# Side-chain preferences of a nanobody designed against an ArsR/SmtB transcription factor

The target is an ArsR/SmtB family transcription factor from the Rhizobium/Agrobacterium group.

Target sequence: MRDFTFHPKNASALLNLLAHPARLRVLELVSETEWDVNSLATAVGLKQSALSQHLKKLRDAELVETRRDRQTVLYFCRQEAVGKILKTLRALAHLQGEKRFRRD

Starting nanobody, numbered sequentially rather than by an antibody scheme: EVQLVESGGGLVQPGGSLRLSCAASGFAFDGRYFIGWVRRAPGKGEELVARIAPLIGSTSYADSVKGRFTISADISKNTAYLQMNSLRVEDTAVYYCARLSYPEGGEALTVDYWGQGTLVTVSS

This is the structural model for those sequences.
Amino acid sequence: MRDFTFHPKNASALLNLLAHPARLRVLELVSETEWDVNSLATAVGLKQSALSQHLKKLRDAELVETRRDRQTVLYFCRQEAVGKILKTLRALAHLQGEKRFRRD
Amino acid sequence: EVQLVESGGGLVQPGGSLRLSCAASGFAFDGRYFIGWVRRAPGKGEELVARIAPLIGSTSYADSVKGRFTISADISKNTAYLQMNSLRVEDTAVYYCARLSYPEGGEALTVDYWGQGTLVTVSS
């Protein structure tokens, strides 16, 4: 496991990989369970060809991995860093939601 | 232009150690590519012995080298390393640094750039 010292270039490259709504949605889904490509494309609202381009970017960074189950390829994420980032993003959205619901 | 320049090969006795280096130029370690080491022994095919996703540091090894070889990357130097410990005669091969990625929709990593190779000889 890499010893993480904060490096702005490394952090920026990781954030760039996450800087797309479709890729964030893919990571949310494949962090919870395994998905075949057809079901995943439906769940994220993309044609399979567009999803495959996003999946390639994520796979080349190993944020997403695959395994074969007979005739089906299943996509999943086992990277702890992804889970932590998604949790943080949800927490930030919750804080903004609390600010918008004022107690009068 | 993409270049991969290996160094660190040589002659070593069984049980010895060597450290291979691969200096990359023409691209950054920014999550678009894996870096790996492929070896070719005389009369044998190619074997991907180790690869790293340099951005997040995740690694994978062939069963033949697990526990003996360690791949690493230094993003600031754009360089990957293969530490080879407990070397055996069967590790004798030309070792190539390789840049790899998945083809769109494909299952296996594909090499798109090769280094020139460095010879590792393990002999008494």

All structures and binding effects described here are computed predictions, not experimental measurements.

## The CDR2 and CDR1 contacts

The first candidate carries S58→W in CDR2, and computed binding goes down sharply. The serine forms a hydrogen bond with E62, in a target loop, whereas the mutant cannot be placed reliably on the target. A bulky indole is probably a poor substitute for a small hydroxyl beside this carboxylate. The starting design remains the baseline.

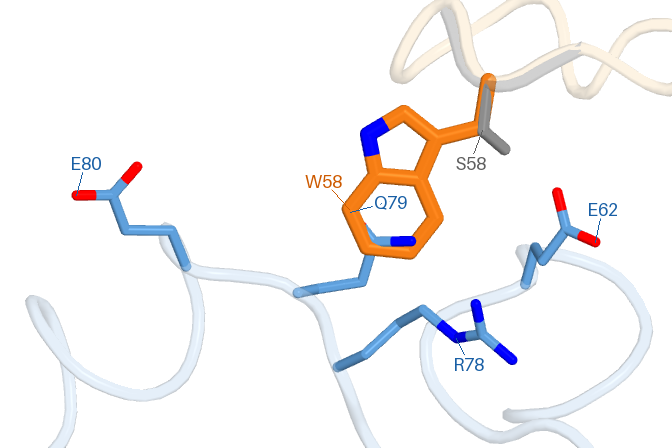
S58→W overlaid on the baseline pose, with the old side chain in gray, the new one in orange, and target E62, R78, Q79 and E80 in blue. These views use one predicted model apiece and draw its polar contacts as dashes; the discussion ignores those that don't recur across predictions.

With Y33→F in CDR1, computed binding goes down. The tyrosine only grazes target D60, and the mutant has no dependable pose. So slight a contact does not explain why removing the hydroxyl matters.

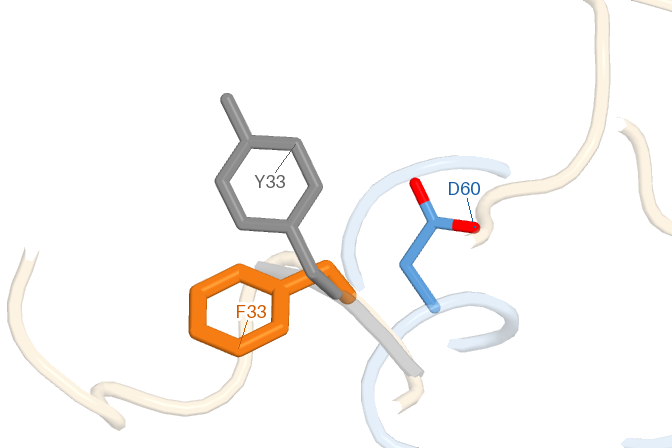
Y33→F beside target D60.

D30→N, also in CDR1, sends computed binding far down. The aspartate makes marginal contact with target A13, and the asparagine version has an uncertain placement. Because the mutation preserves size while removing a negative charge, the charge may matter, although the contacts reveal no partner for it.

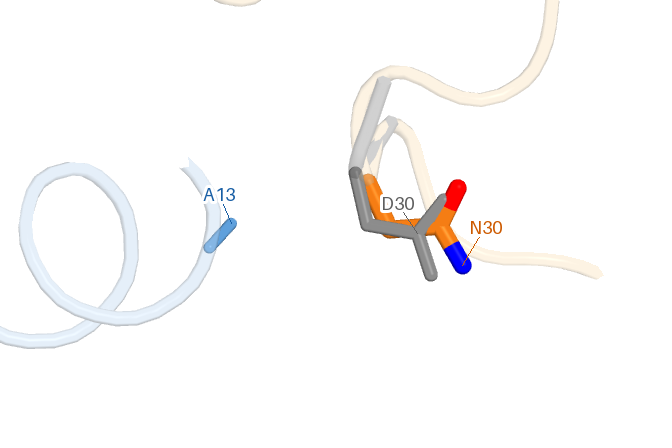
D30→N superimposed on the baseline pose near target A13.

The next candidate introduces R32→P in CDR1, and computed binding goes up. Where arginine merely brushes target D60, proline rests against the helical target residues L17, K57, D60 and A61. Binder Y33 gains a backbone-to-backbone hydrogen bond with target D60, while binder G31 loses its own with A61. Binder F34 and L55 also lose contact with target R59 and N10, respectively. The compact, rigid ring plausibly settles CDR1 more closely against the helices. This candidate becomes the baseline.

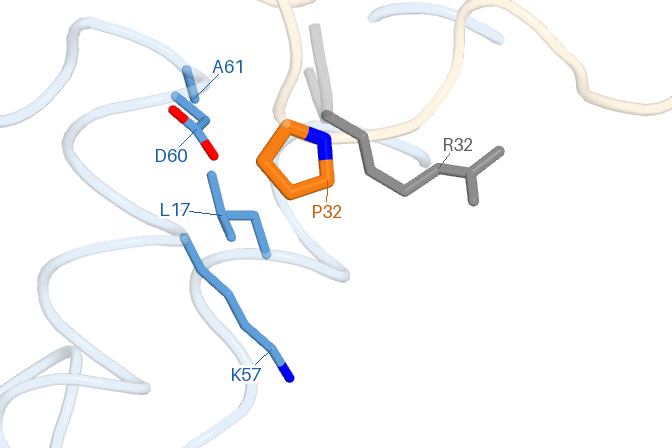
R32→P among target L17, K57, D60 and A61.

## Contacts across the three CDRs

Y102→W in CDR3 brings computed binding down steeply. The tyrosine lies against target R59 and takes part in backbone hydrogen bonds with K56 and D60. No trustworthy complex emerges with tryptophan, whose larger ring may fit this helix poorly.

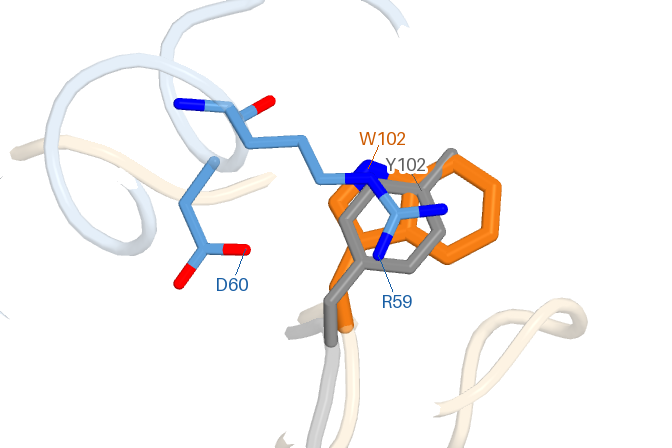
Y102→W next to target R59 and D60.

After F34→Y in CDR1, computed binding goes down by a wide margin. Phenylalanine sits against target D60 and E62, but the tyrosine mutant cannot be positioned with confidence. The only addition is a hydroxyl, suggesting that the tip of the ring has little room or little use for a polar group.

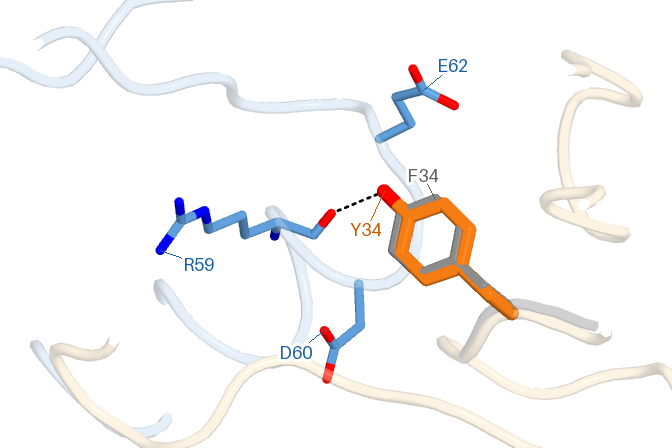
F34→Y with target R59, D60 and E62.

The CDR2 mutation L55→W takes computed binding a long way down. In the baseline, leucine makes nonpolar contacts with target A13 and L17, while the mutant's pose is unresolved. Tryptophan is also hydrophobic, so its size and shape are the likelier difficulty.

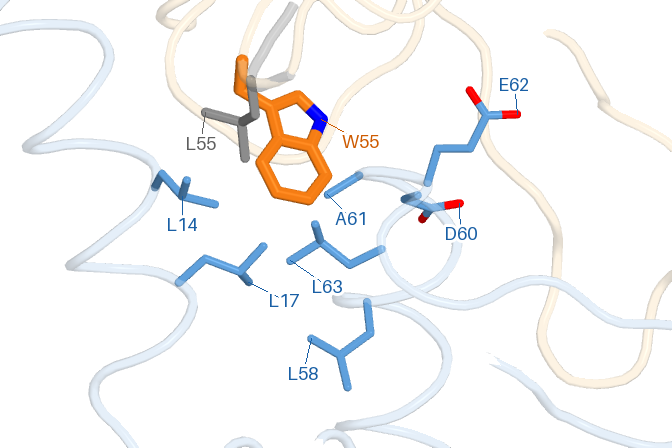
L55→W laid onto the baseline pose, with nearby target residues including L14, L17, A61 and L63.

For S101→G in CDR3, computed binding goes down markedly. Serine forms a hydrogen bond with target K56, and the glycine version yields no reliable arrangement. Losing the hydroxyl and making the loop more flexible could both contribute.

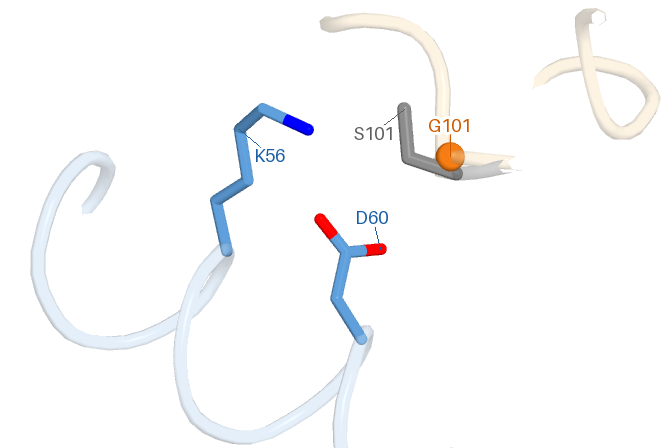
S101→G overlaid on the baseline pose beside target K56 and D60.

## The charged and nonpolar sides of CDR2

With R51→P, computed binding goes down heavily. The arginine forms a salt bridge with target E62, which proline cannot reproduce, and the mutant has no well-defined pose. Loss of the charge pair is a likely cause, perhaps compounded by proline's constraint on the backbone.

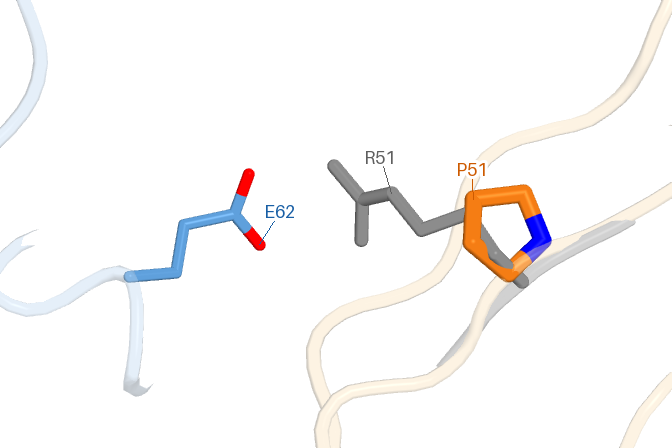
R51→P superimposed on the baseline pose near target E62.

The candidate bearing I56→K sees computed binding go far down. Isoleucine nestles against the target loop residues E62 and Q79, whereas lysine leaves the placement in doubt. A nearby glutamate does not guarantee a useful salt bridge: E62 already pairs with binder R51, and position 56 appears better served by nonpolar packing.

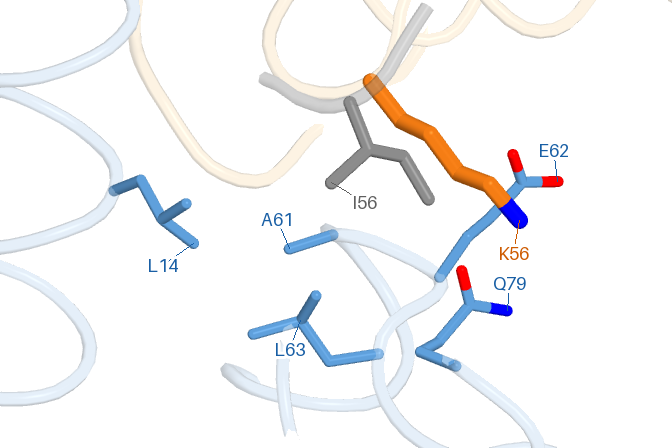
I56→K amid target L14, A61, E62, L63 and Q79.

L55→I moves computed binding up. The side chain keeps its contact with target A13 and exchanges L17 for L14, while binder P32 loses contact with target A61. Isoleucine has the same volume as leucine but branches closer to the backbone. Together with the tryptophan result, this suggests a helical patch that suits a medium-sized aliphatic group and is sensitive to its shape. The mutation joins R32→P in the baseline.

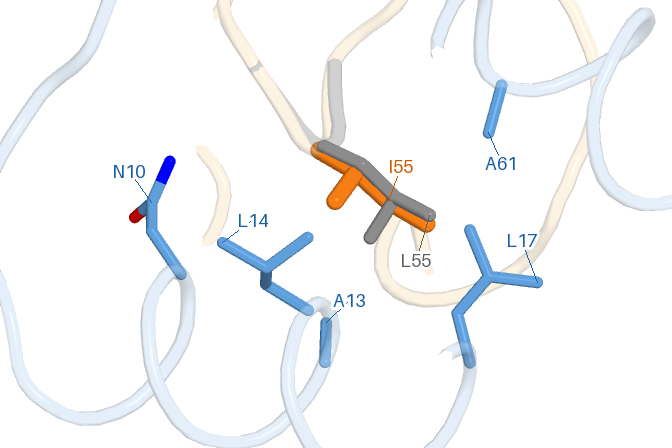
L55→I with target N10, A13, L14, L17 and A61.

## The surface around target R59, D60 and E62

Y102→W is tried on this updated baseline, and computed binding again goes down sharply. Tryptophan retains the backbone hydrogen bonds with target K56 and D60 and the contact with R59, and it adds packing against D60. Elsewhere, binder framework residue I75 loses contact with target K9. The larger ring may shift the nanobody, but these modest differences do not readily account for so large a drop.

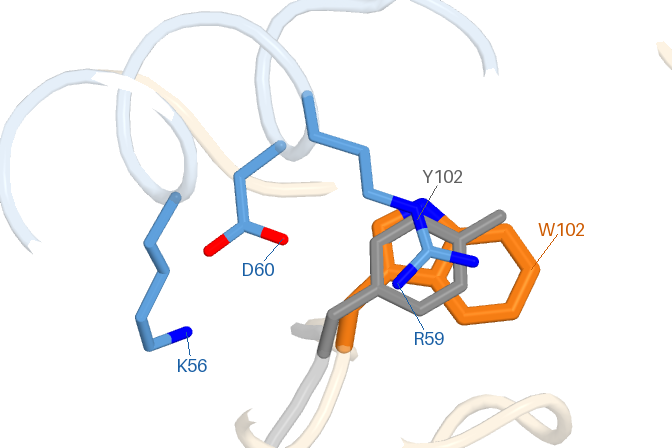
Y102→W alongside target K56, R59 and D60.

F34→R in CDR1 drives computed binding steeply down. Phenylalanine lies against target D60 and E62; arginine still touches E62, forms a salt bridge with it, and donates hydrogen bonds to the backbone of R59 and D60. However, binder P32 no longer rests on D60, and binder Y33 loses its backbone hydrogen bond to that residue. The new polar contacts seem not to compensate for disturbing the rest of CDR1.

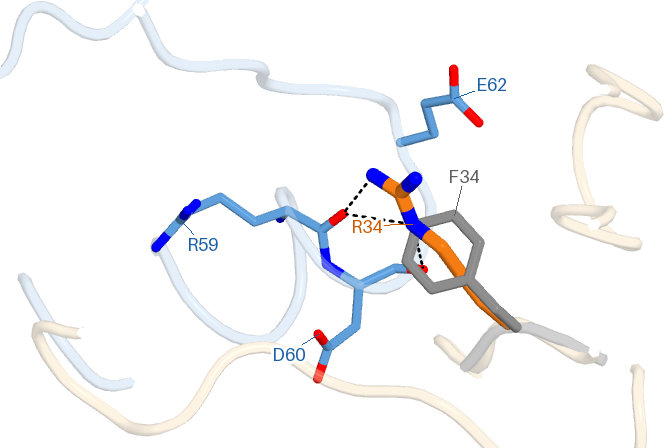
F34→R beside target R59, D60 and E62.

When G106→Y is made in CDR3, computed binding goes down. Glycine and tyrosine both form a backbone hydrogen bond with target R59, and the ring adds no contact. The contacts leave the decline unexplained, though glycine's conformational freedom may suit this loop.

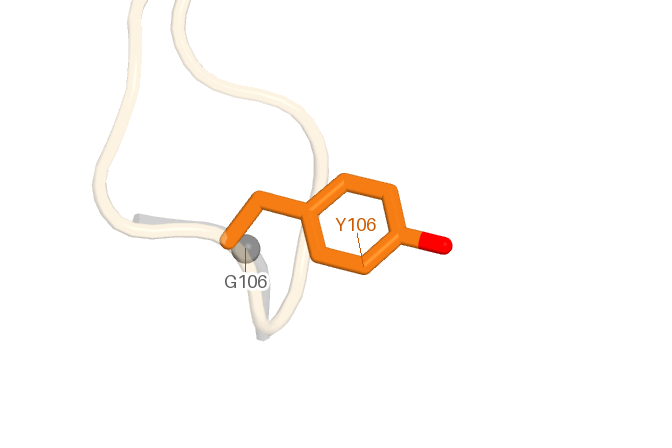
G106→Y, with no target residue near enough to be drawn.

With Y102→Q in CDR3, computed binding goes up. The backbone hydrogen bonds at this position move from target K56 and D60 to R59 and D60, and the ring's packing against R59 disappears. Binder E104 now lies against R59 and forms a salt bridge with it, while binder G106 loses its hydrogen bond there. Binder P32 also regains contact with target A61. A slimmer, flexible side chain may let R59 pair with E104 in a way that neither tyrosine nor tryptophan favors. The mutation is carried into the baseline.

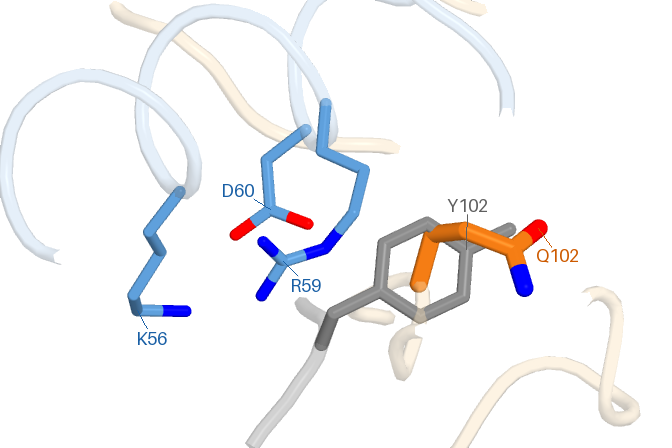
Y102→Q alongside target K56, R59 and D60.

R51→I in CDR2 sends computed binding far down. Isoleucine cannot replace the arginine's salt bridge with target E62, and no convincing pose is found. Since both proline and isoleucine fare badly here, the missing arginine is a more likely explanation than proline's backbone constraint alone.

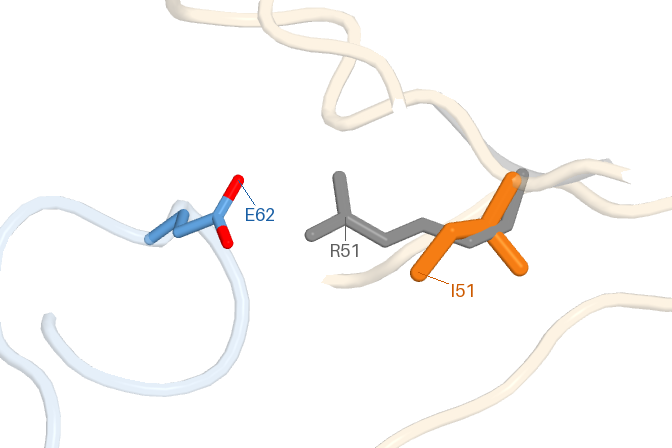
R51→I laid onto the baseline pose near target E62.

## The interface as a whole

The best design of the series carries R32→P/L55→I/Y102→Q. Its computed binding is far above that of the starting nanobody, and its interface is predicted with confidence.

Final sequence: EVQLVESGGGLVQPGGSLRLSCAASGFAFDGPYFIGWVRRAPGKGEELVARIAPIIGSTSYADSVKGRFTISADISKNTAYLQMNSLRVEDTAVYYCARLSQPEGGEALTVDYWGQGTLVTVSS

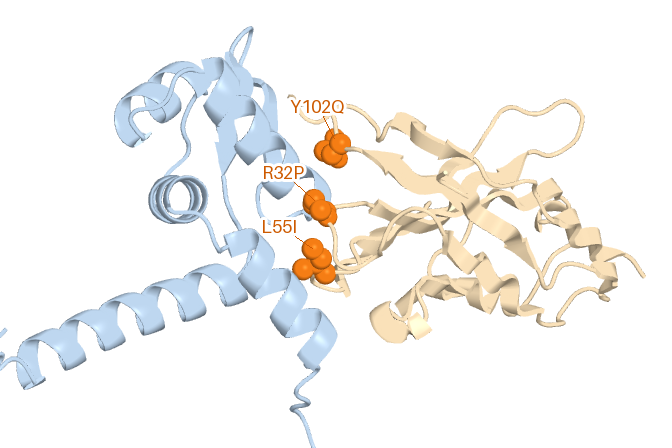
The whole final complex, with the target in pale blue, the binder in pale orange, and side chains that differ from the start as orange spheres.

The predictions favor a binder that fits closely around the target's K57–A61 helical segment and the adjoining E62. In CDR1, this means a compact proline at 32, a tyrosine at 33 whose backbone bonds to target D60, and a phenylalanine at 34 against D60 and E62. Aspartate is preferred to asparagine at binder position 30, which now touches target A13. In CDR2, target E62 is best met by a positively charged arginine at 51, a nonpolar isoleucine at 56 and a small serine hydroxyl at 58, while isoleucine at 55 covers target A13 and L14.

In CDR3, the predictions favor serine at 101, glutamine over the aromatic residues tried at 102, and glycine at 106. In this arrangement, binder E104 engages target R59 and Y75, and binder G105 and G106 form backbone hydrogen bonds with target T66. Binder P54, I75 and S76 extend the interface to the helix bearing target K9 and N10, although no mutation tests their importance.

The changes to avoid, according to these predictions, are added bulk at binder positions 34, 55, 58, 102 and 106, positive charge at 34 or 56, and removal of the polar groups at 30, 33, 51 or 101. Extra contacts at a single position do not ensure stronger computed binding, which appears to depend on how well the neighboring residues fit as well.